The surface this nanobody covers is mostly helical: neighbouring helices, the loop between them and a little of a nearby strand, with acidic side chains set among hydrophobic ones. It belongs to our target, a RelE/ParE family toxin from a type II toxin-antitoxin system of Capnocytophaga.

Target sequence: MKVFWADTATYELEQTLSYWTIHNMSTTYSDKIHAEVVKAINEIKNNPDFSGRYITELRAYQKIILKGKFSLYYEIEEVDGEKIIHIIRFRSNKQKPLY

Starting nanobody: EVQLVESGGGVVQPGGSLRLSCAASGFTSGILIMYWYRQAAGIERELIASITSTGIAGYVDSVKGRFTISRDNSENTMYLQMNSLRAEDTGLYYCAKYLDLDYDYSDSDRSDPHVWGQGTLVTVSS

Backbone model:
């Protein structure tokens, strides 16, 4: 199953990783964030329709990670019976909600 | 499938300069943040700099003002310009990036989320 990241989502994740890496002078927390994102991606790939909560206003799913600290937002596309996951946003849950 | 190869290390006198390169290949995900680390003999690797895919750089205090990280995305290469080198800058210099975000840890004993190069040696001799 293929997973693609929108430029916005890539930018948001990189900004989060960069911020915590430099803030801490260490990648310890950034490593944890990365690991939780990898775990979330694998969970979505294993159960695409049942991994996150569908948000009607965004026409996208939300998967909350790291004990509520961050959210992945994604869309599911079907092409020839195969599902494709599009990660469209990555947000801290301290930010203003998208919807 | 991602590989990193560092180059540009060598022997230099204090106050001198070196430019390190990190050539990356095999990208399969959207995450392109990259790091430089160094390791002096007998101690753990330490972070020295980071750069995002859009070129936003960060530095730890010990190298700020002396080192400049940069990247050329068209060649998938990251650089570290090291100026005003000191004896304490001696060590193995590694570039690193995270594993692809869809990496399947279930088939691996891996706990380290980084892909590392082999390192390039920088020796600042007094």
């Amino acid at each position: 199953m293929k997973v693609f990241w929108a430029d916005t989502a890539t930018y948001e994740l990189e900004q989060t990783l960069s911020y915590w890496t430099i803030h801490n002078m260490s990648t310890t927390y950034s490593d944890k964030i990365h690991a939780e994102v990898v775990k979330a991606i694998n969970e979505i790939k294993n159960n695409p329709d049942f991994s996150g909560r569908y948000i009607t206003e965004l026409r996208a799913y939300q998967k909350i990670i790291l004990k509520g600290k961050f959210s992945l937002y994604y869309e599911i596309e079907e092409v020839d019976g195969e599902k494709i996951i599009h990660i469209i946003r990555f947000r801290s849950n301290k930010q203003k909600p998208l919807y | 499938e991602v590989q990193l190869v560092e180059s540009g290390g060598g022997v230099v006198q204090p106050g001198g300069s070196l430019r390190l390169s990190c050539a990356a290949s095999g990208f399969t995900s959207g995450i392109l943040i990259m790091y430089w680390y160094r390791q002096a003999a007998g101690i753990e690797r330490e972070l020295i700099a980071s750069i995002t895919s859009t070129g936003i750089a960060g530095y730890v205090d010990s190298v700020k003002g002396r080192f400049t990280i940069s990247r050329d995305n068209s060649e998938n290469t990251m650089y570290l310009q090291m100026n005003s080198l000191r004896a304490e800058d001696t060590g193995l210099y590694y570039c690193a990036k995270y594993l692809d975000l869809d990496y399947d840890y279930s088939d691996s004993d891996r706990s380290d989320p980084h892909v590392w190069g082999q390192g390039t040696l920088v020796t600042v001799s007094s």

All structures and binding changes here are computed, not measured. Each trial mutates the best design so far, which we call the baseline. Numbering is sequential along each chain rather than by an antibody scheme.

## Trial 1: Y98H

We begin in CDR3 with Y98->H. The tyrosine lies against target L17, S30, D31 and H34 and hydrogen-bonds to D31. The mutant should bind about as avidly as the baseline. Histidine still bonds to target D31 and touches H34, which may be enough. We keep tyrosine.

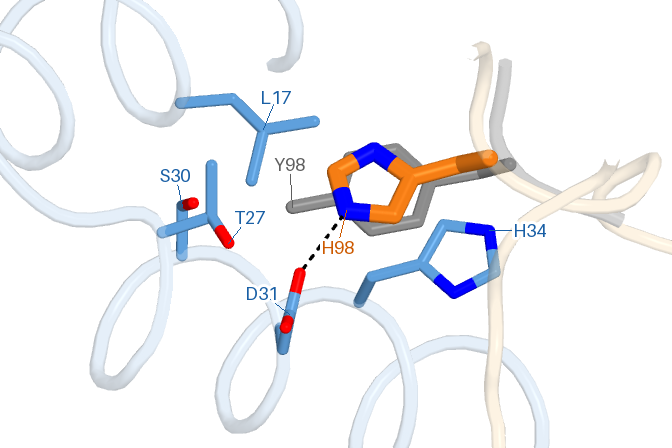
Y98->H near target L17, D31 and H34, with the old side chain gray, the new one orange and target residues blue. Dashes in these pictures mark polar contacts in a single prediction; only those that persist from model to model count as bonds in the text.

## Trial 2: L101M

L101->M changes a CDR3 leucine resting on target W5, L13 and V37. It appears detrimental to predicted binding, so leucine stays. Methionine keeps those partners and adds target H34, while binder Y98 leaves target S30. Perhaps the more flexible chain costs more to hold in place.

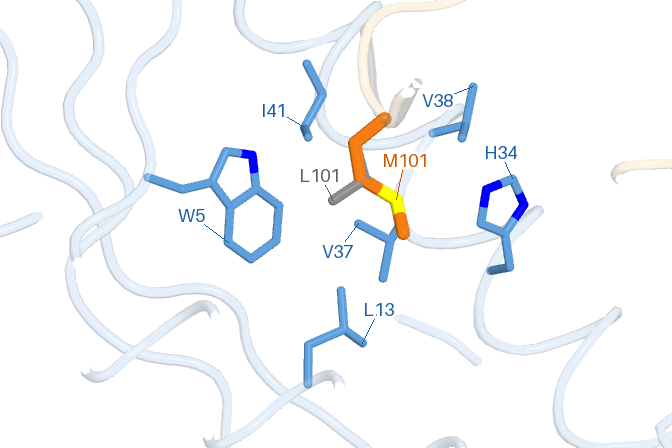
L101->M among target W5, L13, H34 and V37.

## Trial 3: L99P

Next is L99->P, where the leucine's backbone hydrogen-bonds to target H34. Engineered into the baseline, the mutation is predicted to tighten binding, and we carry it forward. Proline only grazes H34, but binder Y35 gains a hydrogen bond to target T21, and binder H114 meets target T27. Proline restricts the backbone, so it may hold CDR3 in a useful shape.

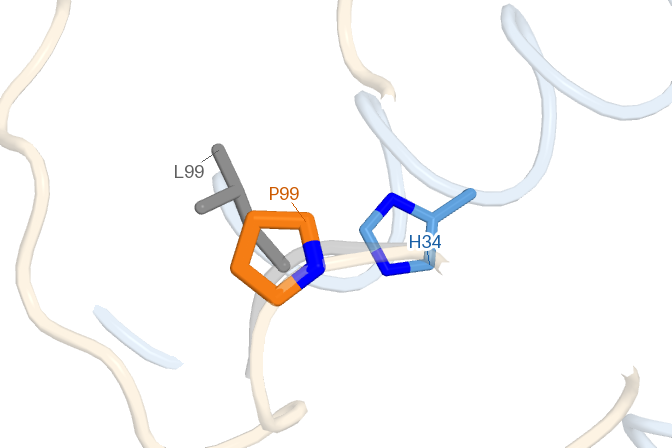
L99->P beside target H34.

## Trial 4: D104T

D104->T replaces a CDR3 aspartate that just brushes target N42 and K45. For this binder, it is modelled as binding-neutral, and we leave it behind. Threonine only skims N42, suggesting that the charge matters little at this edge.

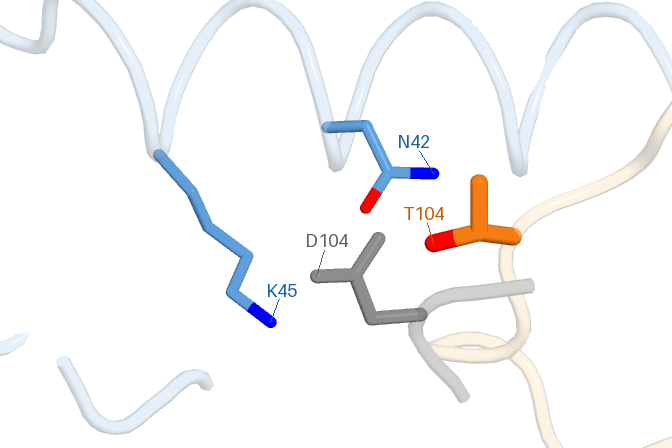
D104->T near target N42 and K45.

## Trial 5: Y103D

Next door, Y103->D replaces a tyrosine in faint contact with target V38 and N42. This binder should bind less avidly than the baseline, so we keep tyrosine. Aspartate finds no stable partner, and hydrogen bonds vanish from binder Y35 to target T21 and from binder Y98 to the target's D31 backbone. The ring may support the loop's position.

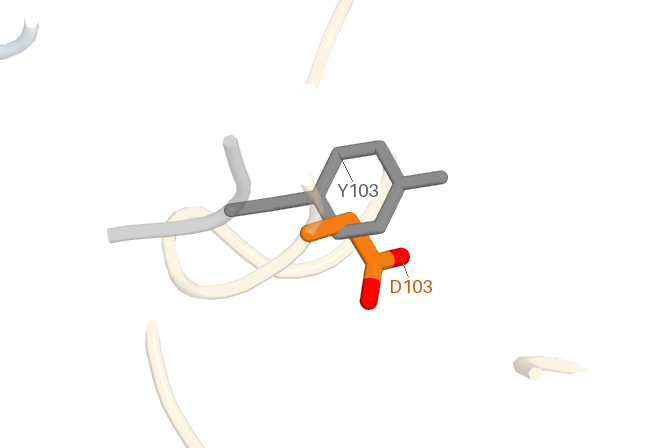
Y103->D, with no target residue close enough to draw.

## Trial 6: Y35W

In CDR1, Y35->W enlarges a residue that sits on target T21 and T27 and hydrogen-bonds to T21. The mutation appears detrimental in the model and is dropped. Tryptophan retains only T27, and binder L101 and H114 lose packing too. The larger ring, lacking the hydroxyl, probably fits these threonines less well.

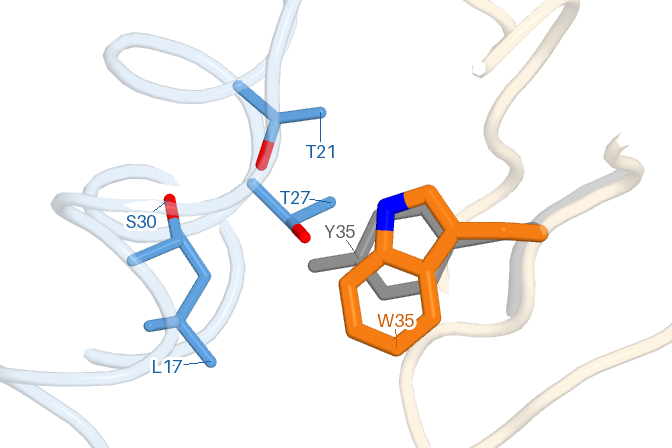
Y35->W near target T21 and T27.

## Trial 7: I56S

I56->S shrinks a CDR2 residue at the fringe of target Y11 and Q15. Built into the baseline, it is expected to preserve binding. Serine just reaches Q15, so hydrophobic bulk seems dispensable here. The baseline stands.

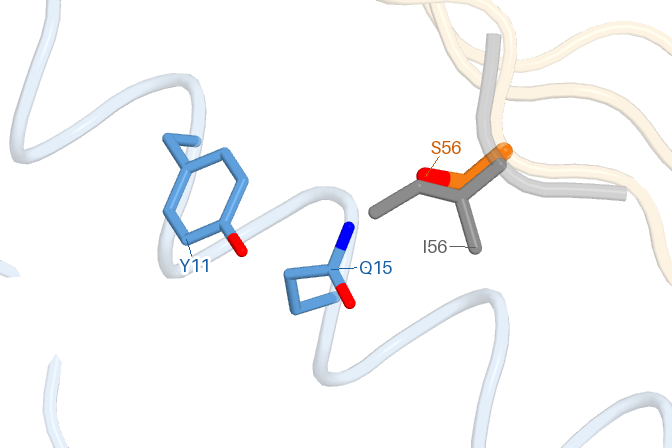
I56->S near target Y11 and Q15.

## Trial 8: I33K/S53Y/Y98K/P113N

Now take I33->K/S53->Y/Y98->K/P113->N. Binder I33 and S53 hydrogen-bond to target E14, and I33 also lies on target L17 and S18. Binder Y98 and P113 meet target D31, with Y98 also on H34. For this binder, the combination greatly hinders predicted binding and is discarded. The model cannot place it reliably. Burying lysines or crowding target E14 could be responsible, but we cannot separate the causes.

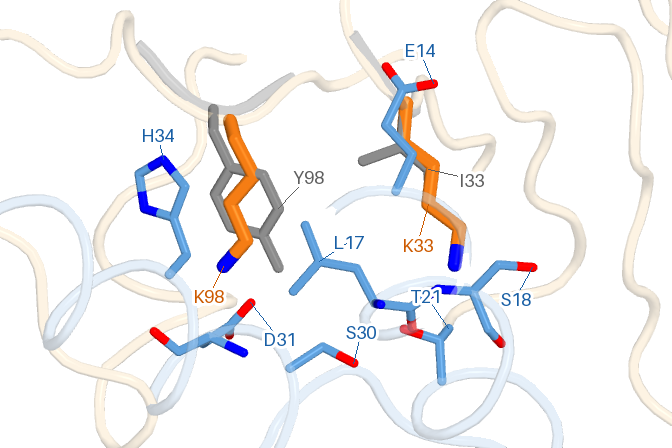
Y98->K and I33->K, laid onto the earlier pose, near target E14, L17, D31 and H34.

## Trial 9: Y98H

We return to Y98->H, now beside binder P99. Here tyrosine hydrogen-bonds to target D31 and leans on D31 and H34. The mutant should bind more avidly, and it becomes the baseline.

Histidine now touches target L17 and bonds to H34, as does the backbone of binder L101. Binder S50 engages target S18 and I22, although binder I33, Y35 and Y37 lose hydrogen bonds. The same mutation is neutral in trial 1, so the neighbouring proline probably changes how histidine sits.

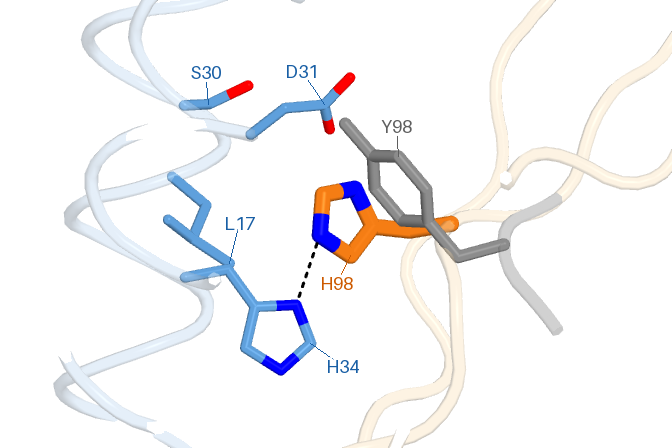
Y98->H near target L17, D31 and H34, with the old binder laid onto the new pose.

## Trial 10: I31F/Y35Q/S53Y/D100S

Consider I31->F/Y35->Q/S53->Y/D100->S. Binder I31 and D100 lightly touch target E14 and H34 respectively, Y35 covers target T21 and T27, and S53 bonds to target E14. The set appears highly detrimental to predicted binding, and we drop it. No trustworthy complex emerges. S53->Y also occurs in trial 8, which makes it a suspect without isolating it.

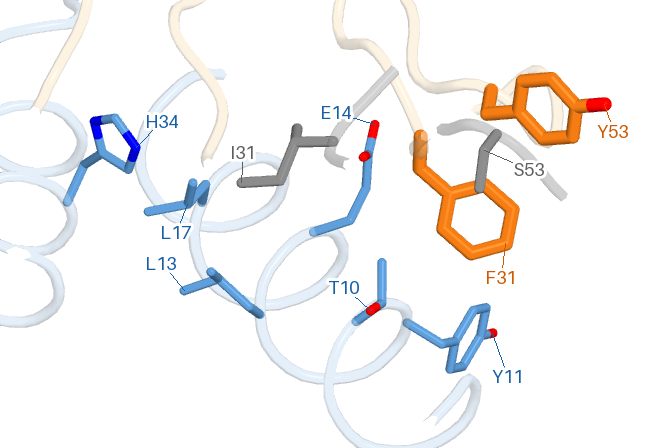
I31->F and S53->Y near target T10, L13 and E14.

## Trial 11: I31N/T52Y/L101I/P113H

Next comes I31->N/T52->Y/L101->I/P113->H. Binder T52 rests on target E14, which I31 grazes. Binder L101 contacts target W5 and H34, and P113 skims target D31. Engineered into the baseline, these mutations are predicted to loosen binding sharply, and none is kept.

The binder shifts. Its Y52 spreads over target E14, L17 and S18 and bonds to T21, while its I33 loses packing and I101 misses target W5. The bulky tyrosine may displace the binder, though any of the mutations could contribute.

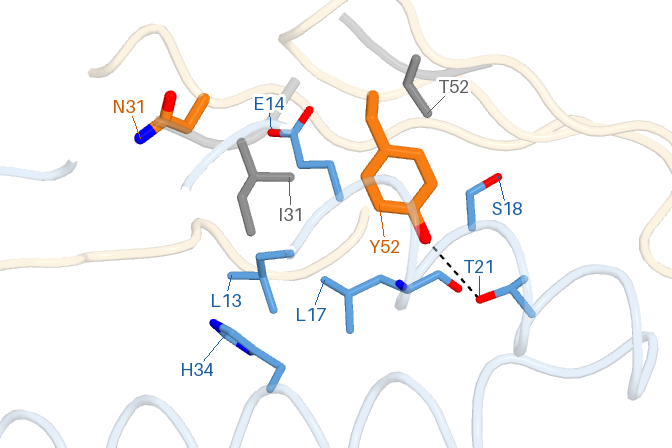
T52->Y and I31->N near target E14, L17, S18 and T21.

## Trial 12: I31L/I56H/H98P/H114L

Now we make I31->L/I56->H/H98->P/H114->L. Binder I31 brushes target E14, and I56 sits on target Q15. Binder H98 touches target L17 and bonds to H34, while H114 touches target T27 and bonds to D31. For this binder, the set helps predicted binding and gives us a new baseline.

P98 lies against target H34 and L114 against target D31, while binder L31 and H56 make little contact. Binder I33 and Y37 regain hydrogen bonds to target E14 and T27 respectively. Adjacent prolines may stiffen CDR3 favorably, but this trial alone cannot assign credit.

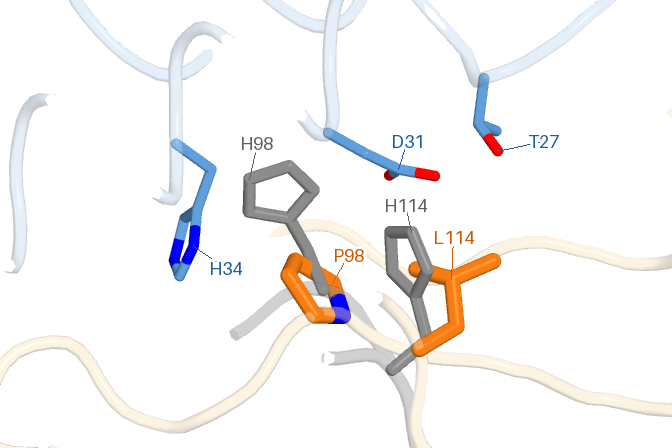
H98->P and H114->L near target T27, D31 and H34, with the old binder laid onto the new pose.

## Trial 13: L32D/I33N/Y59F/D104Y

Take L32->D/I33->N/Y59->F/D104->Y. Binder L32 covers target T10 and E14, and I33 covers target L17 and S18 while its backbone bonds to E14. Binder Y59 and D104 only graze target I22 and N42 respectively. This variant should bind far less avidly than the baseline, which stands. The model finds no convincing arrangement, plausibly because polar groups replace hydrophobic CDR1 side chains against the helix, although that change is not tested alone.

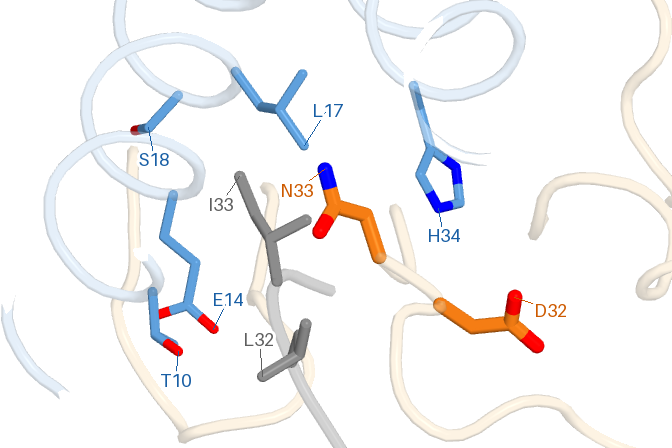
I33->N and L32->D near target T10, E14, L17 and S18.

## Trial 14: P99L

P99->L restores the original leucine where proline's backbone now hydrogen-bonds to target H34. It appears detrimental to computed binding, so proline stays. Leucine makes the same bond, so contacts do not explain the difference. As in trial 3, backbone restraint is a reasonable guess.

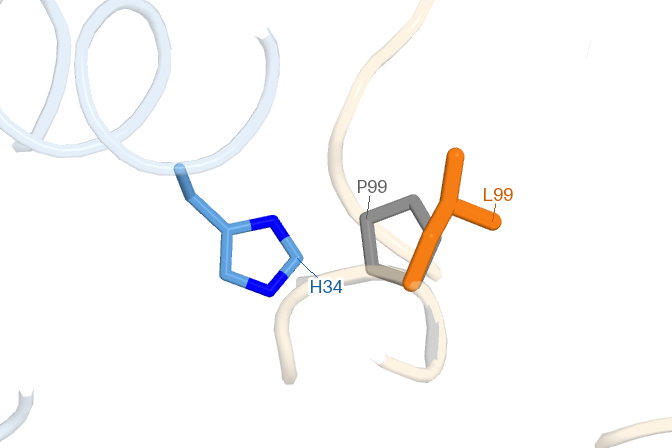
P99->L beside target H34.

## Trial 15: P98Q

P98->Q replaces the proline lying against target H34. Introduced into the baseline, it is predicted to loosen binding greatly, and we discard it. Glutamine keeps H34 and bonds to target D31, and binder S50 gains contacts. However, binder Y37 loses part of its hold on target T27, and binder L32 leaves target E14. Releasing the loop may alter how the whole binder sits.

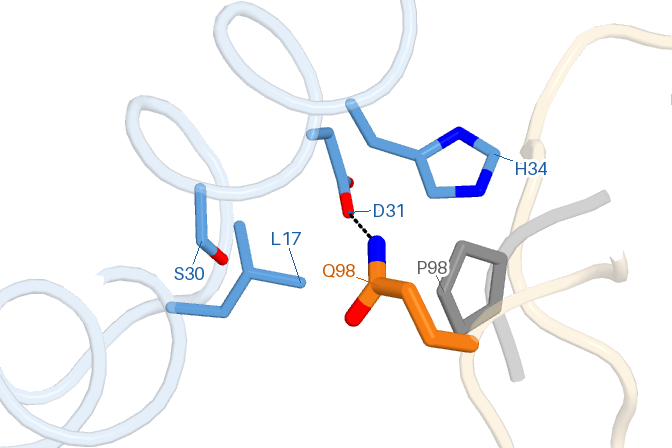
P98->Q near target D31 and H34.

## Trial 16: P98Y

P98->Y puts the starting tyrosine in place of that same proline on target H34. For this binder, it hinders modelled binding, so proline remains. Tyrosine touches target D31 and H34 and bonds to D31. Binder Y35 regains its bond to target T21, but P99 loses its bond to H34. Across the residues tried here, loop shape seems to matter more than bonding to D31.

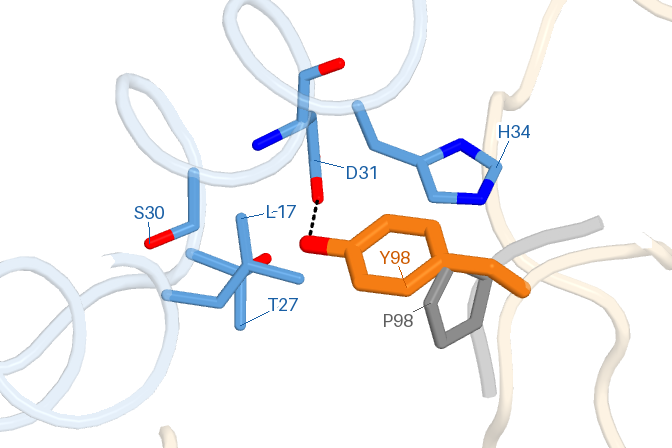
P98->Y near target L17, S30, D31 and H34.

## Trial 17: S50G

In CDR2, S50->G removes a side chain in light contact with target S18, T21 and I22. The mutant should bind far less avidly than the baseline, so we keep serine. No reliable bound structure emerges, which such faint contacts hardly explain. Glycine may leave a cavity or destabilize the binder's strand.

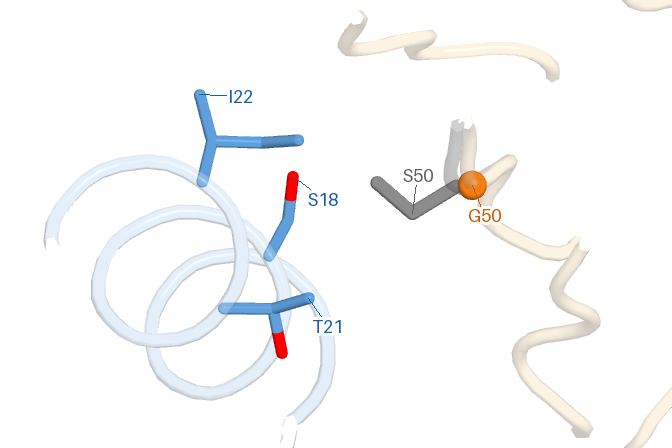
S50->G, laid onto the earlier pose, near target S18, T21 and I22.

## What this target wants

The best design comes from trial 12. Relative to the start it carries I31->L/I56->H/Y98->P/L99->P/H114->L, and it is predicted to bind far better.

Final nanobody: EVQLVESGGGVVQPGGSLRLSCAASGFTSGLLIMYWYRQAAGIERELIASITSTGHAGYVDSVKGRFTISRDNSENTMYLQMNSLRAEDTGLYYCAKPPDLDYDYSDSDRSDPLVWGQGTLVTVSS

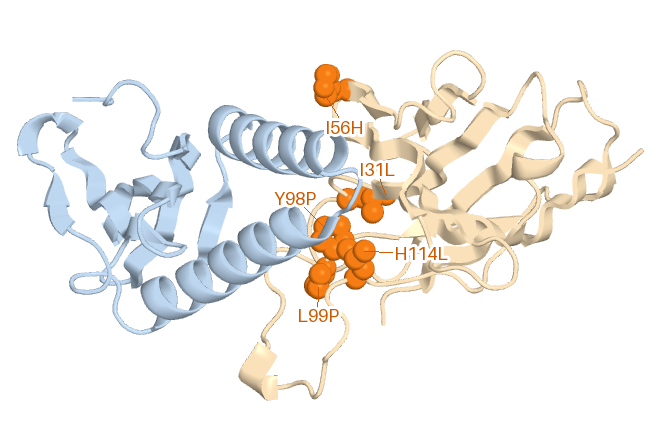
The final complex, with the target pale blue, the binder pale orange and side chains that differ from the start as orange spheres.

Along the target helix from T10 to S18, the predictions favor hydrophobic binder residues at 32 and 33 and small polar ones at 52 and 53, with S53 and the I33 backbone hydrogen-bonding to target E14. That evidence comes only from combined mutations. Around target T21 and T27, single mutations favor binder Y35 over tryptophan and S50 over glycine. Framework Y37, L47 and V60 also cover this region but are never varied.

In CDR3, the predictions favor prolines at 98 and 99 beside target H34, leucine at 101 on target W5 and L13, and tyrosine over aspartate at 103. Binder positions 56 and 104 look more tolerant. The model argues against adding charge or bulk at several central positions together, and against trading a loop-shaping proline for an extra hydrogen bond.